The target is a MarR family transcriptional regulator from Mycobacteriales, or possibly one domain of it.

Target sequence: MADSDGQGHLSIDRVYDARRGEGAEGVPDGAATFLVDRLWPRGVKKTDLRLTGWPRELTPSTTLRRQLHDGTLTWEQFGDAYRAELDGRHSAGELDDILTLLRQTLSERDVVLLFAGRDTVHTHARVLEDWLDGVL

Starting minibinder sequence: GEEEEEAEIDRLYEEFFELLEAESEDGGGFSAEFTAFLKKNLHNPAFWKVKRILYYDLGEQYIKELDALLEELLAQ

Structure prediction before any mutation:
Amino acid sequence: MADSDGQGHLSIDRVYDARRGEGAEGVPDGAATFLVDRLWPRGVKKTDLRLTGWPRELTPSTTLRRQLHDGTLTWEQFGDAYRAELDGRHSAGELDDILTLLRQTLSERDVVLLFAGRDTVHTHARVLEDWLDGVL
Amino acid sequence: GEEEEEAEIDRLYEEFFELLEAESEDGGGFSAEFTAFLKKNLHNPAFWKVKRILYYDLGEQYIKELDALLEELLAQ
Repeated sequence: MADSDGQGHLSIDRVYDARRGEGAEGVPDGAATFLVDRLWPRGVKKTDLRLTGWPRELTPSTTLRRQLHDGTLTWEQFGDAYRAELDGRHSAGELDDILTLLRQTLSERDVVLLFAGRDTVHTHARVLEDWLDGVL
Repeated sequence: GEEEEEAEIDRLYEEFFELLEAESEDGGGFSAEFTAFLKKNLHNPAFWKVKRILYYDLGEQYIKELDALLEELLAQ
């Protein structure tokens, strides 16, 4: 493992908790924030978030989200399918730009992936965080 | 049949989601286009199935505002 003393930490937080400073760990001062949802969070002004990025290419497809929420997929099956979507996009080179940006950002700052959904345990952001840990 | 209903749910889900993506959060409220979509579909049983599914993607504030708008439209 490379020495990580000079690298930022990758984490997730719920956008509504992070905005109020109420997330489990909070957003570290100076952290770069990336929204990993397709929808802008309702009631949040763009000036309040000051996102570094909004990488929709990292979010689960609408089909997978529907299948999770209508019960076609269990959480575990959704996680497997979402990782397969990410793997496919990565193999196709579709994630090259966002991965380069994330690597560059982590060389200087902490990165927080923000999500809006209410379920903080079963959130696609945790699957994404783990997937990113494997490829960054 | 079930296949036709599922295709309609898929189409409505995609359209609902696309309209929500287009909503800008500069001041609040829902666009006229989104309101028209709701008016067009509020008597369609497939729409209510789609709304229930979308509940898991929406934050609490969205749900409250959306439900309030739907109540207004149904009262008309």

The effect of every edit, like every structure described, comes from computational prediction and not from measurement.

Round 1 makes the edit p.Glu60Phe in the binder's fourth helix, where the glutamate only grazes the target's Arg118. The variant is predicted to bind worse, and the starting sequence remains the working design. No reliable pose emerges, so any reason is tentative, but an uncharged aromatic ring may be a poor substitute for an acid beside this basic surface.

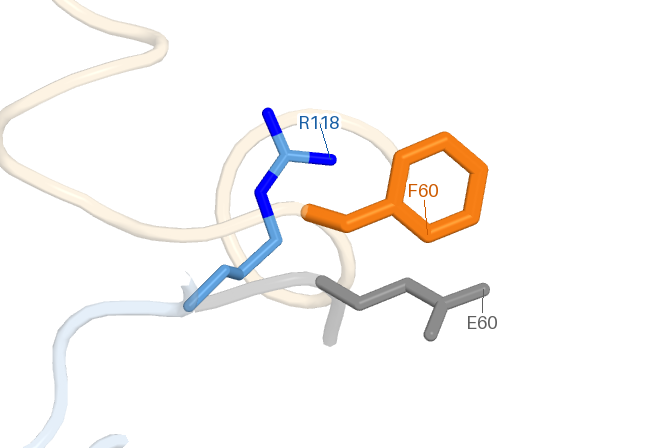
The edit p.Glu60Phe, laid onto the earlier design's pose near target Arg118, with the old side chain gray, the new one orange and target residues blue. In every panel, a dashed line is a polar contact in that particular model; the discussion ignores those that don't recur across predictions.

Round 2 tries p.Gly59Asn at a binder loop position with no steady hold on the target. Predicted binding is essentially unchanged, and the glycine stays. The asparagine rests against the target's Tyr16 and hydrogen bonds to it, but this gain may be offset by the loss of glycine's backbone freedom.

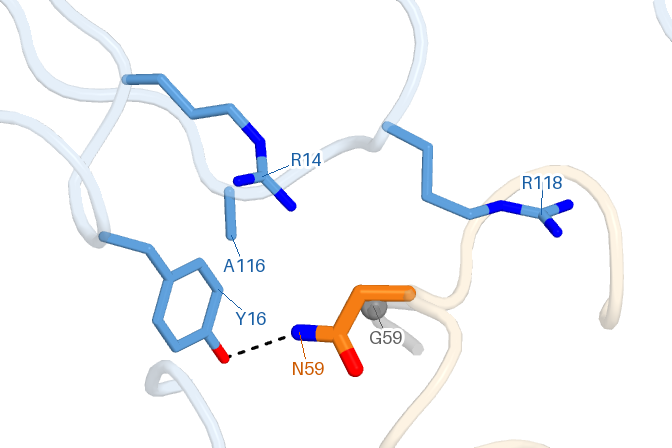
The edit p.Gly59Asn with target Arg14, Tyr16, Ala116 and Arg118.

In round 3, p.Tyr62Trp replaces a fourth-helix tyrosine that lies against the target's Arg42. The edit is predicted to strengthen binding and enters the working design. Tryptophan keeps the Arg42 contact and adds a hydrogen bond to the backbone of target Trp40. Elsewhere, backbone hydrogen bonds appear from binder Glu23 to target Arg42, and from binder Tyr55 and Leu58 to target Arg118. The indole, with a broad face and an NH donor, probably seats this region more snugly.

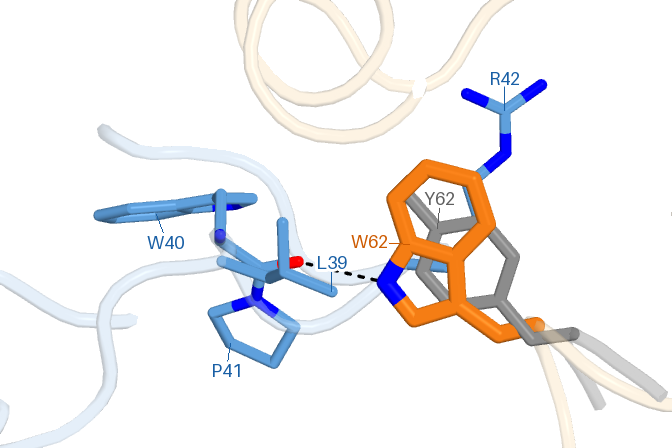
The edit p.Tyr62Trp with target Leu39, Trp40, Pro41 and Arg42.

Round 4 brings p.Leu20Val to the first helix, where the leucine meets the target's Leu39. Predicted binding is much weaker, and the edit is dropped. The variant cannot be placed on the target with confidence. Valine is shorter and less suited to a helix, so it may fail to complete this hydrophobic contact.

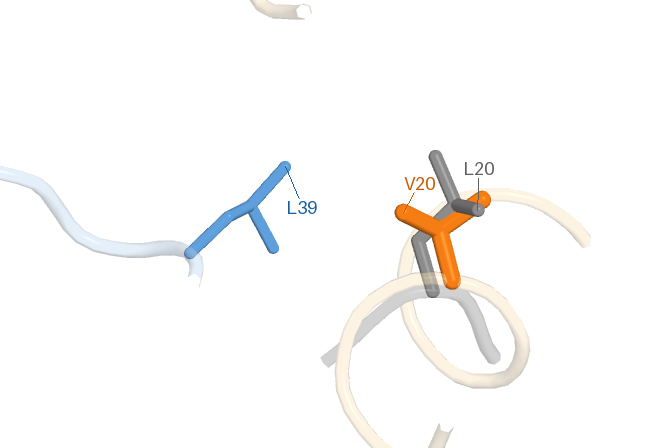
The edit p.Leu20Val with target Leu39.

Round 5 tests p.Gly28Ser in a binder loop, at a glycine that makes a backbone hydrogen bond to the target's Arg42. The predicted effect is neutral, and the working design stands. Serine merely brushes Arg42, which suggests that this particular hydrogen bond contributes little.

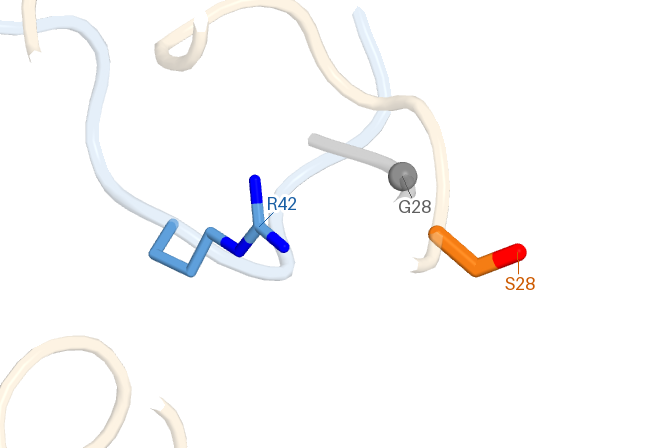
The edit p.Gly28Ser with target Arg42.

In round 6, p.Leu58Met alters the loop between the third and fourth helices, where the leucine has a backbone hydrogen bond to the target's Arg118. This variant is predicted to bind worse and is set aside. Methionine only skims target Leu39, and Arg118 loses its contacts with binder positions 55, 58 and 63. The branched leucine may be needed to hold the loop in a shape that receives the arginine.

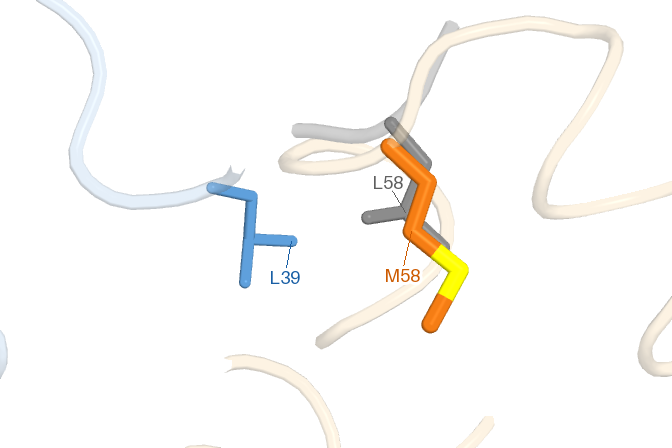
The edit p.Leu58Met with target Leu39.

Round 7 introduces p.Tyr13Asp in the first helix, removing a ring that lies against the target's Thr62 and Arg66. Predicted binding stays about level, so the tyrosine is retained. Aspartate gives up Thr62 but still touches Arg66 and now forms a salt bridge with it. Charge pairing plausibly makes up for the lost aromatic surface.

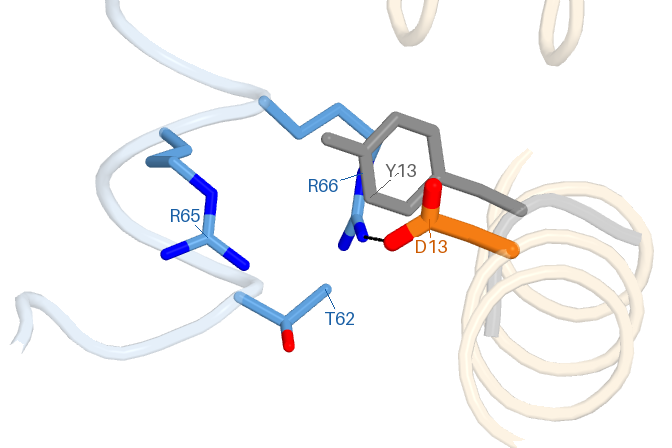
The edit p.Tyr13Asp with target Thr62, Arg65 and Arg66.

Round 8 makes p.Asp10Glu, one helical turn away, where the aspartate both touches the target's Arg66 and forms a salt bridge with it. The predicted effect is positive, and Glu10 joins Trp62 in the working design. The contacts are of the same kind as before and do not explain the gain. An extra methylene might ease the salt bridge's geometry, and glutamate generally suits a helix better than aspartate.

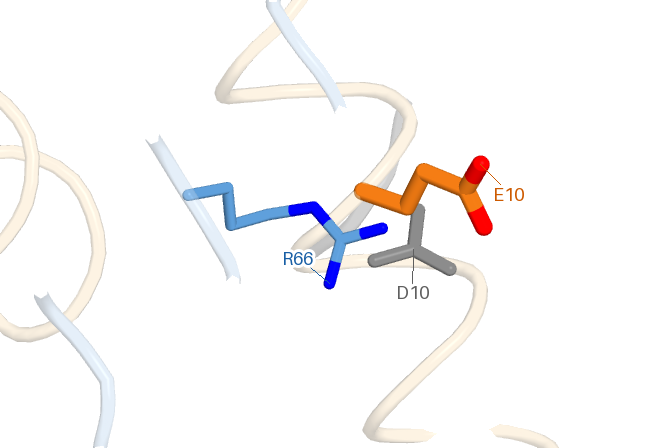
The edit p.Asp10Glu with target Arg66.

In round 9, p.Glu25Gln neutralizes a binder loop residue that forms a salt bridge with the target's Lys46. Predicted binding hardly moves, and the edit is not adopted. Glutamine keeps only a glancing contact with the lysine. An ion pair on a flexible loop may be worth little when water competes for both partners.

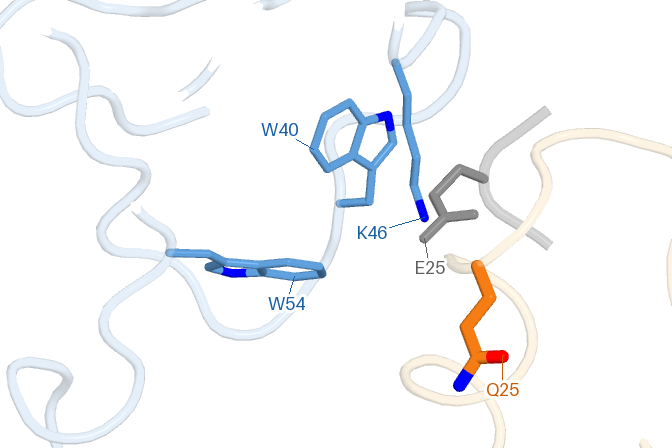
The edit p.Glu25Gln with target Trp40, Lys46 and Trp54.

Round 10 tries p.Phe30Asn further along that loop, where the phenyl ring rests on the target's Arg42. The edit is predicted to weaken binding greatly, and phenylalanine stays. No dependable pose is found. A small amide probably cannot replace the flat surface that an aromatic ring offers an arginine, and the ring may also organize the binder's loop.

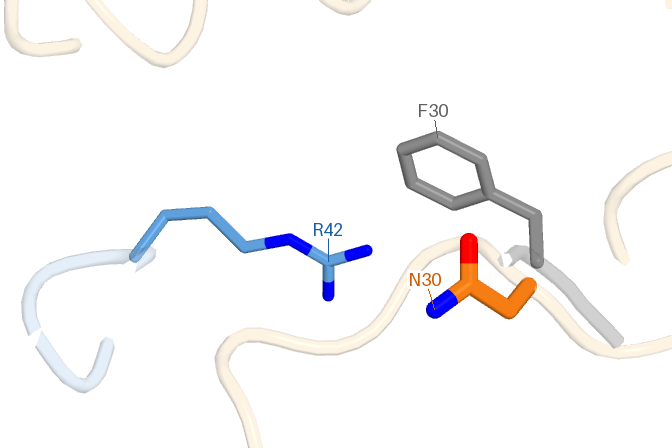
The edit p.Phe30Asn, laid onto the earlier design's pose, with target Arg42.

Round 11 places p.Glu21Pro in the first helix, at a glutamate that pairs with the target's Arg38 and leans on its Leu39. The predicted effect is strongly negative, and the edit is discarded. With no trustworthy pose to inspect, the reason rests on general chemistry: proline removes the charge and also lacks the backbone NH needed to continue a helix.

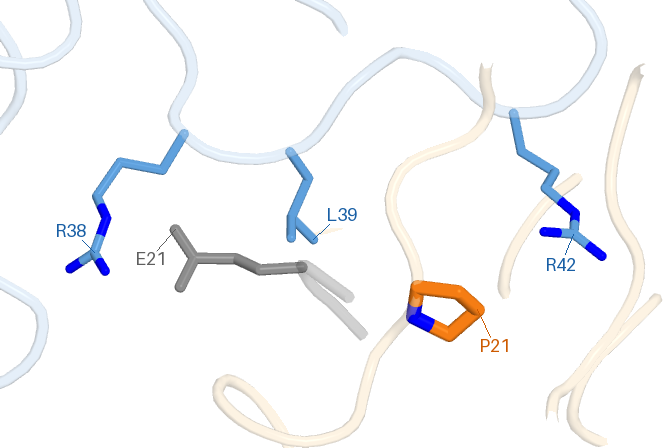
The edit p.Glu21Pro, laid onto the earlier design's pose, with target Arg38, Leu39 and Arg42.

Round 12 applies p.Glu21Lys to the same partner of target Arg38 and Leu39. Predicted binding is weaker, so Glu21 remains. Lysine preserves the Leu39 contact but loses the salt bridge and brings a like charge near Arg38. Since lysine fits helices well, its smaller penalty suggests that the acid matters in its own right and that proline adds backbone damage.

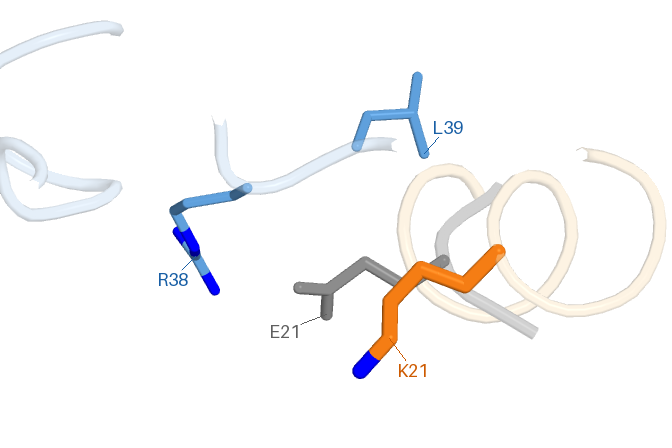
The edit p.Glu21Lys with target Arg38 and Leu39.

In round 13, p.Tyr13Trp enlarges the ring that sits against the target's Thr62 and Arg66. The variant is predicted to bind about as well as the working design, which keeps its tyrosine. Tryptophan lies along target Arg65 and Arg66 and hydrogen bonds to the backbone of Thr62. The site seems to accommodate either ring without rewarding the larger one.

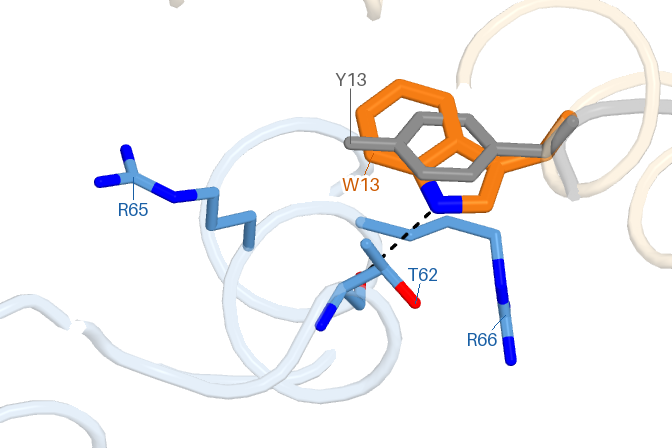
The edit p.Tyr13Trp with target Thr62, Arg65 and Arg66.

Round 14 tests p.Glu23Asp late in the first helix, where the glutamate now makes only a faint contact with the target's Arg42. The variant is predicted to bind far worse and is not kept. Aspartate has no steady target contact. Binder Glu21 gains a contact with target Arg56, but binder Phe17, Ile53 and Leu58 lose theirs with target Thr62, His69 and Arg118, respectively. So faint an original contact hardly explains the penalty; aspartate may unsettle the helix and shift the pose.

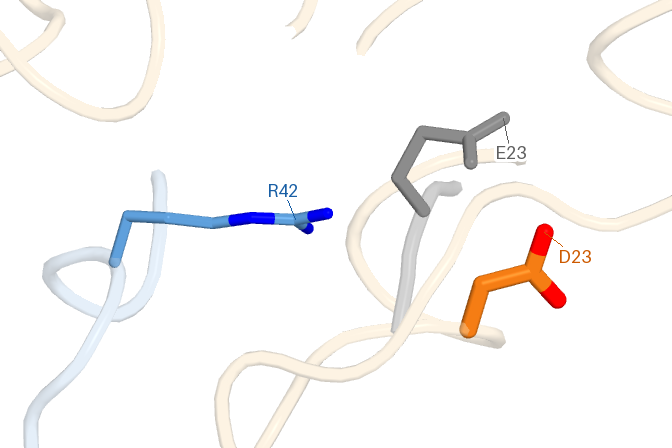
The edit p.Glu23Asp with target Arg42.

Round 15 makes p.Tyr13Gln, again replacing the ring beside the target's Thr62 and Arg66. Predicted binding is much weaker, and the tyrosine stays. Glutamine touches only Arg66, and the backbone hydrogen bonds from binder Tyr55 and Leu58 to target Arg118 vanish. Given the aspartate and tryptophan results, this position appears to need either an aromatic surface or a negative charge, and glutamine supplies neither.

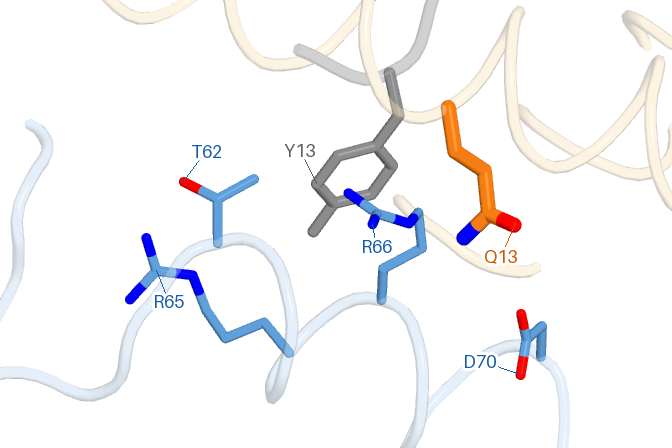
The edit p.Tyr13Gln with target Thr62, Arg65, Arg66 and Asp70.

In round 16, p.Glu60Asp shortens a fourth-helix acid that, in the current working design, forms a salt bridge with the target's Arg14 and touches its Tyr16. The predicted effect is negative, and Glu60 is retained. Aspartate pairs with target Arg118 instead, while binder Tyr55 loses its backbone bond to that arginine. Binder Glu6 and Glu14 gain salt bridges to target Arg66 and Arg38, but binder Glu10 and Phe17 no longer nestle against target Arg66 and Thr62. Together with the phenylalanine result, this suggests that both charge and reach matter here.

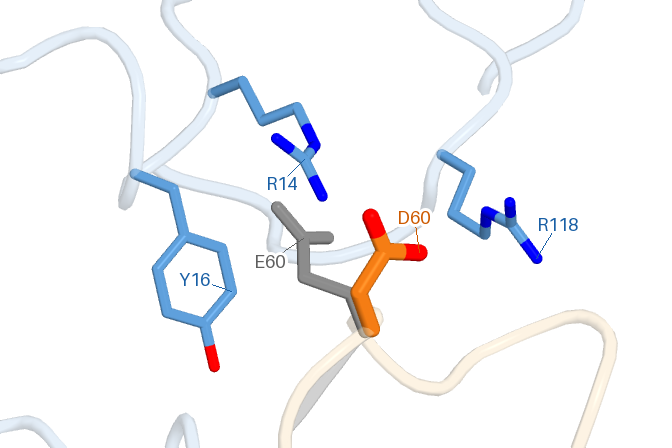
The edit p.Glu60Asp with target Arg14, Tyr16 and Arg118.

Round 17 tries p.Leu20Trp at the first-helix leucine that meets the target's Leu39. This edit is predicted to weaken binding sharply and is left out. The prediction settles on no convincing pose. With both the smaller valine and the larger tryptophan faring badly, the site probably demands a close match in shape as well as hydrophobicity.

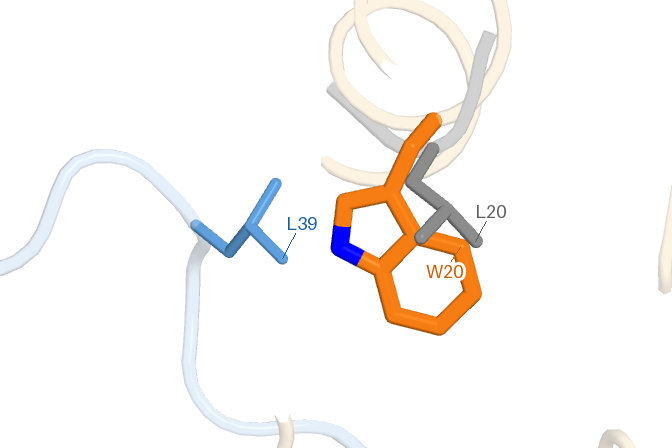
The edit p.Leu20Trp, laid onto the earlier design's pose, with target Leu39.

Round 18 makes p.Trp62Tyr, restoring the original residue in place of the indole that lies on the target's Arg42 and bonds to the backbone of its Trp40. The variant is predicted to bind much worse, so tryptophan stays. Tyrosine touches target Leu39 and Arg42, but the Trp40 bond disappears, as do the bonds from binder Tyr55 and Leu58 to target Arg118. This largely mirrors round 3 and supports the inference that the indole steadies the neighboring loop.

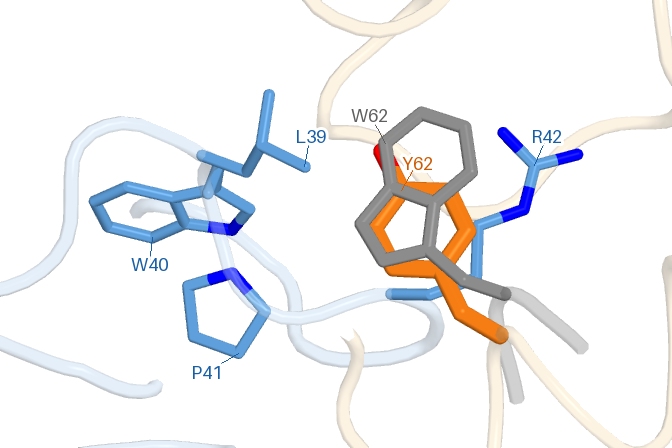
The edit p.Trp62Tyr with target Leu39, Trp40, Pro41 and Arg42.

In round 19, p.Tyr56Gly removes a third-helix side chain that lies against the target's His69. Predicted binding is much stronger, and the edit enters the working design. Glycine makes a backbone hydrogen bond to His69. Binder Asp57 trades its own hydrogen bond to that histidine for a packing contact, while binder Trp62 gains target Leu39 and binder Phe17 loses target Thr62. The tyrosine may have acted as a spacer whose removal lets the backbone approach the histidine.

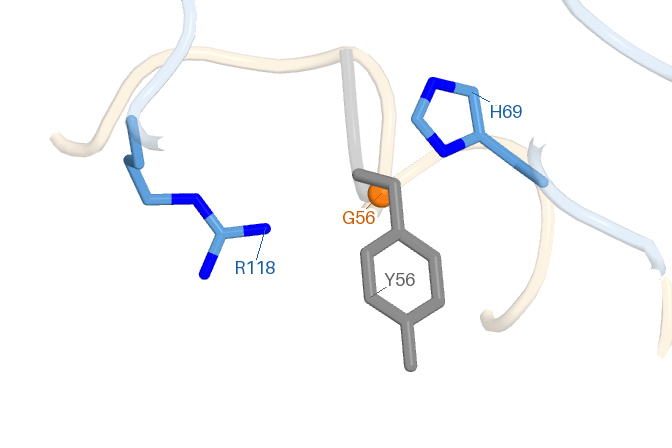
The edit p.Tyr56Gly with target His69 and Arg118.

The best design overall carries p.Asp10Glu, p.Tyr56Gly and p.Tyr62Trp. It is predicted to bind far better than the starting sequence, with a confidently modelled interface.

Final sequence: GEEEEEAEIERLYEEFFELLEAESEDGGGFSAEFTAFLKKNLHNPAFWKVKRILYGDLGEQWIKELDALLEELLAQ

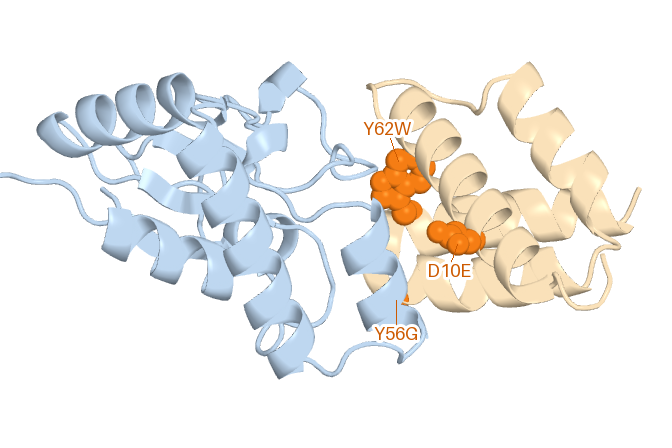
The whole final complex, with the target pale blue, the binder pale orange and the side chains that differ from the start as orange spheres.

For this arginine-rich surface, the predictions favor well-placed acids and aromatic rings. Glutamate is preferred at binder positions 10, 21 and 60, opposite target Arg66, Arg38 and Arg14. Trp62 and Phe30 of the binder lie against target Arg42, with the tryptophan also bonding to the backbone of target Trp40. Binder position 13 accepts tyrosine, tryptophan or aspartate beside target Arg66. Binder Phe17, Asp57 and Glu65 also meet the target's arginines in the model, though none was edited.

Shape counts alongside charge. The predictions favor leucine at binder position 20 against target Leu39, glycine at 56 beside target His69, and leucine at 58, whose backbone joins that of binder Tyr55 in holding target Arg118. The edits tried at binder loop positions 25, 28 and 59 make little difference.

The predictions argue against resizing the binder's Leu20, shortening its Glu23 or Glu60, and replacing the ring at 30 or 13 with a neutral amide. They also disfavor proline or lysine at 21, methionine at 58, phenylalanine at 60 and tyrosine at 56 or 62. A new contact is no guarantee of a predicted gain, particularly when the backbone hydrogen bonds to target Arg118 are disturbed.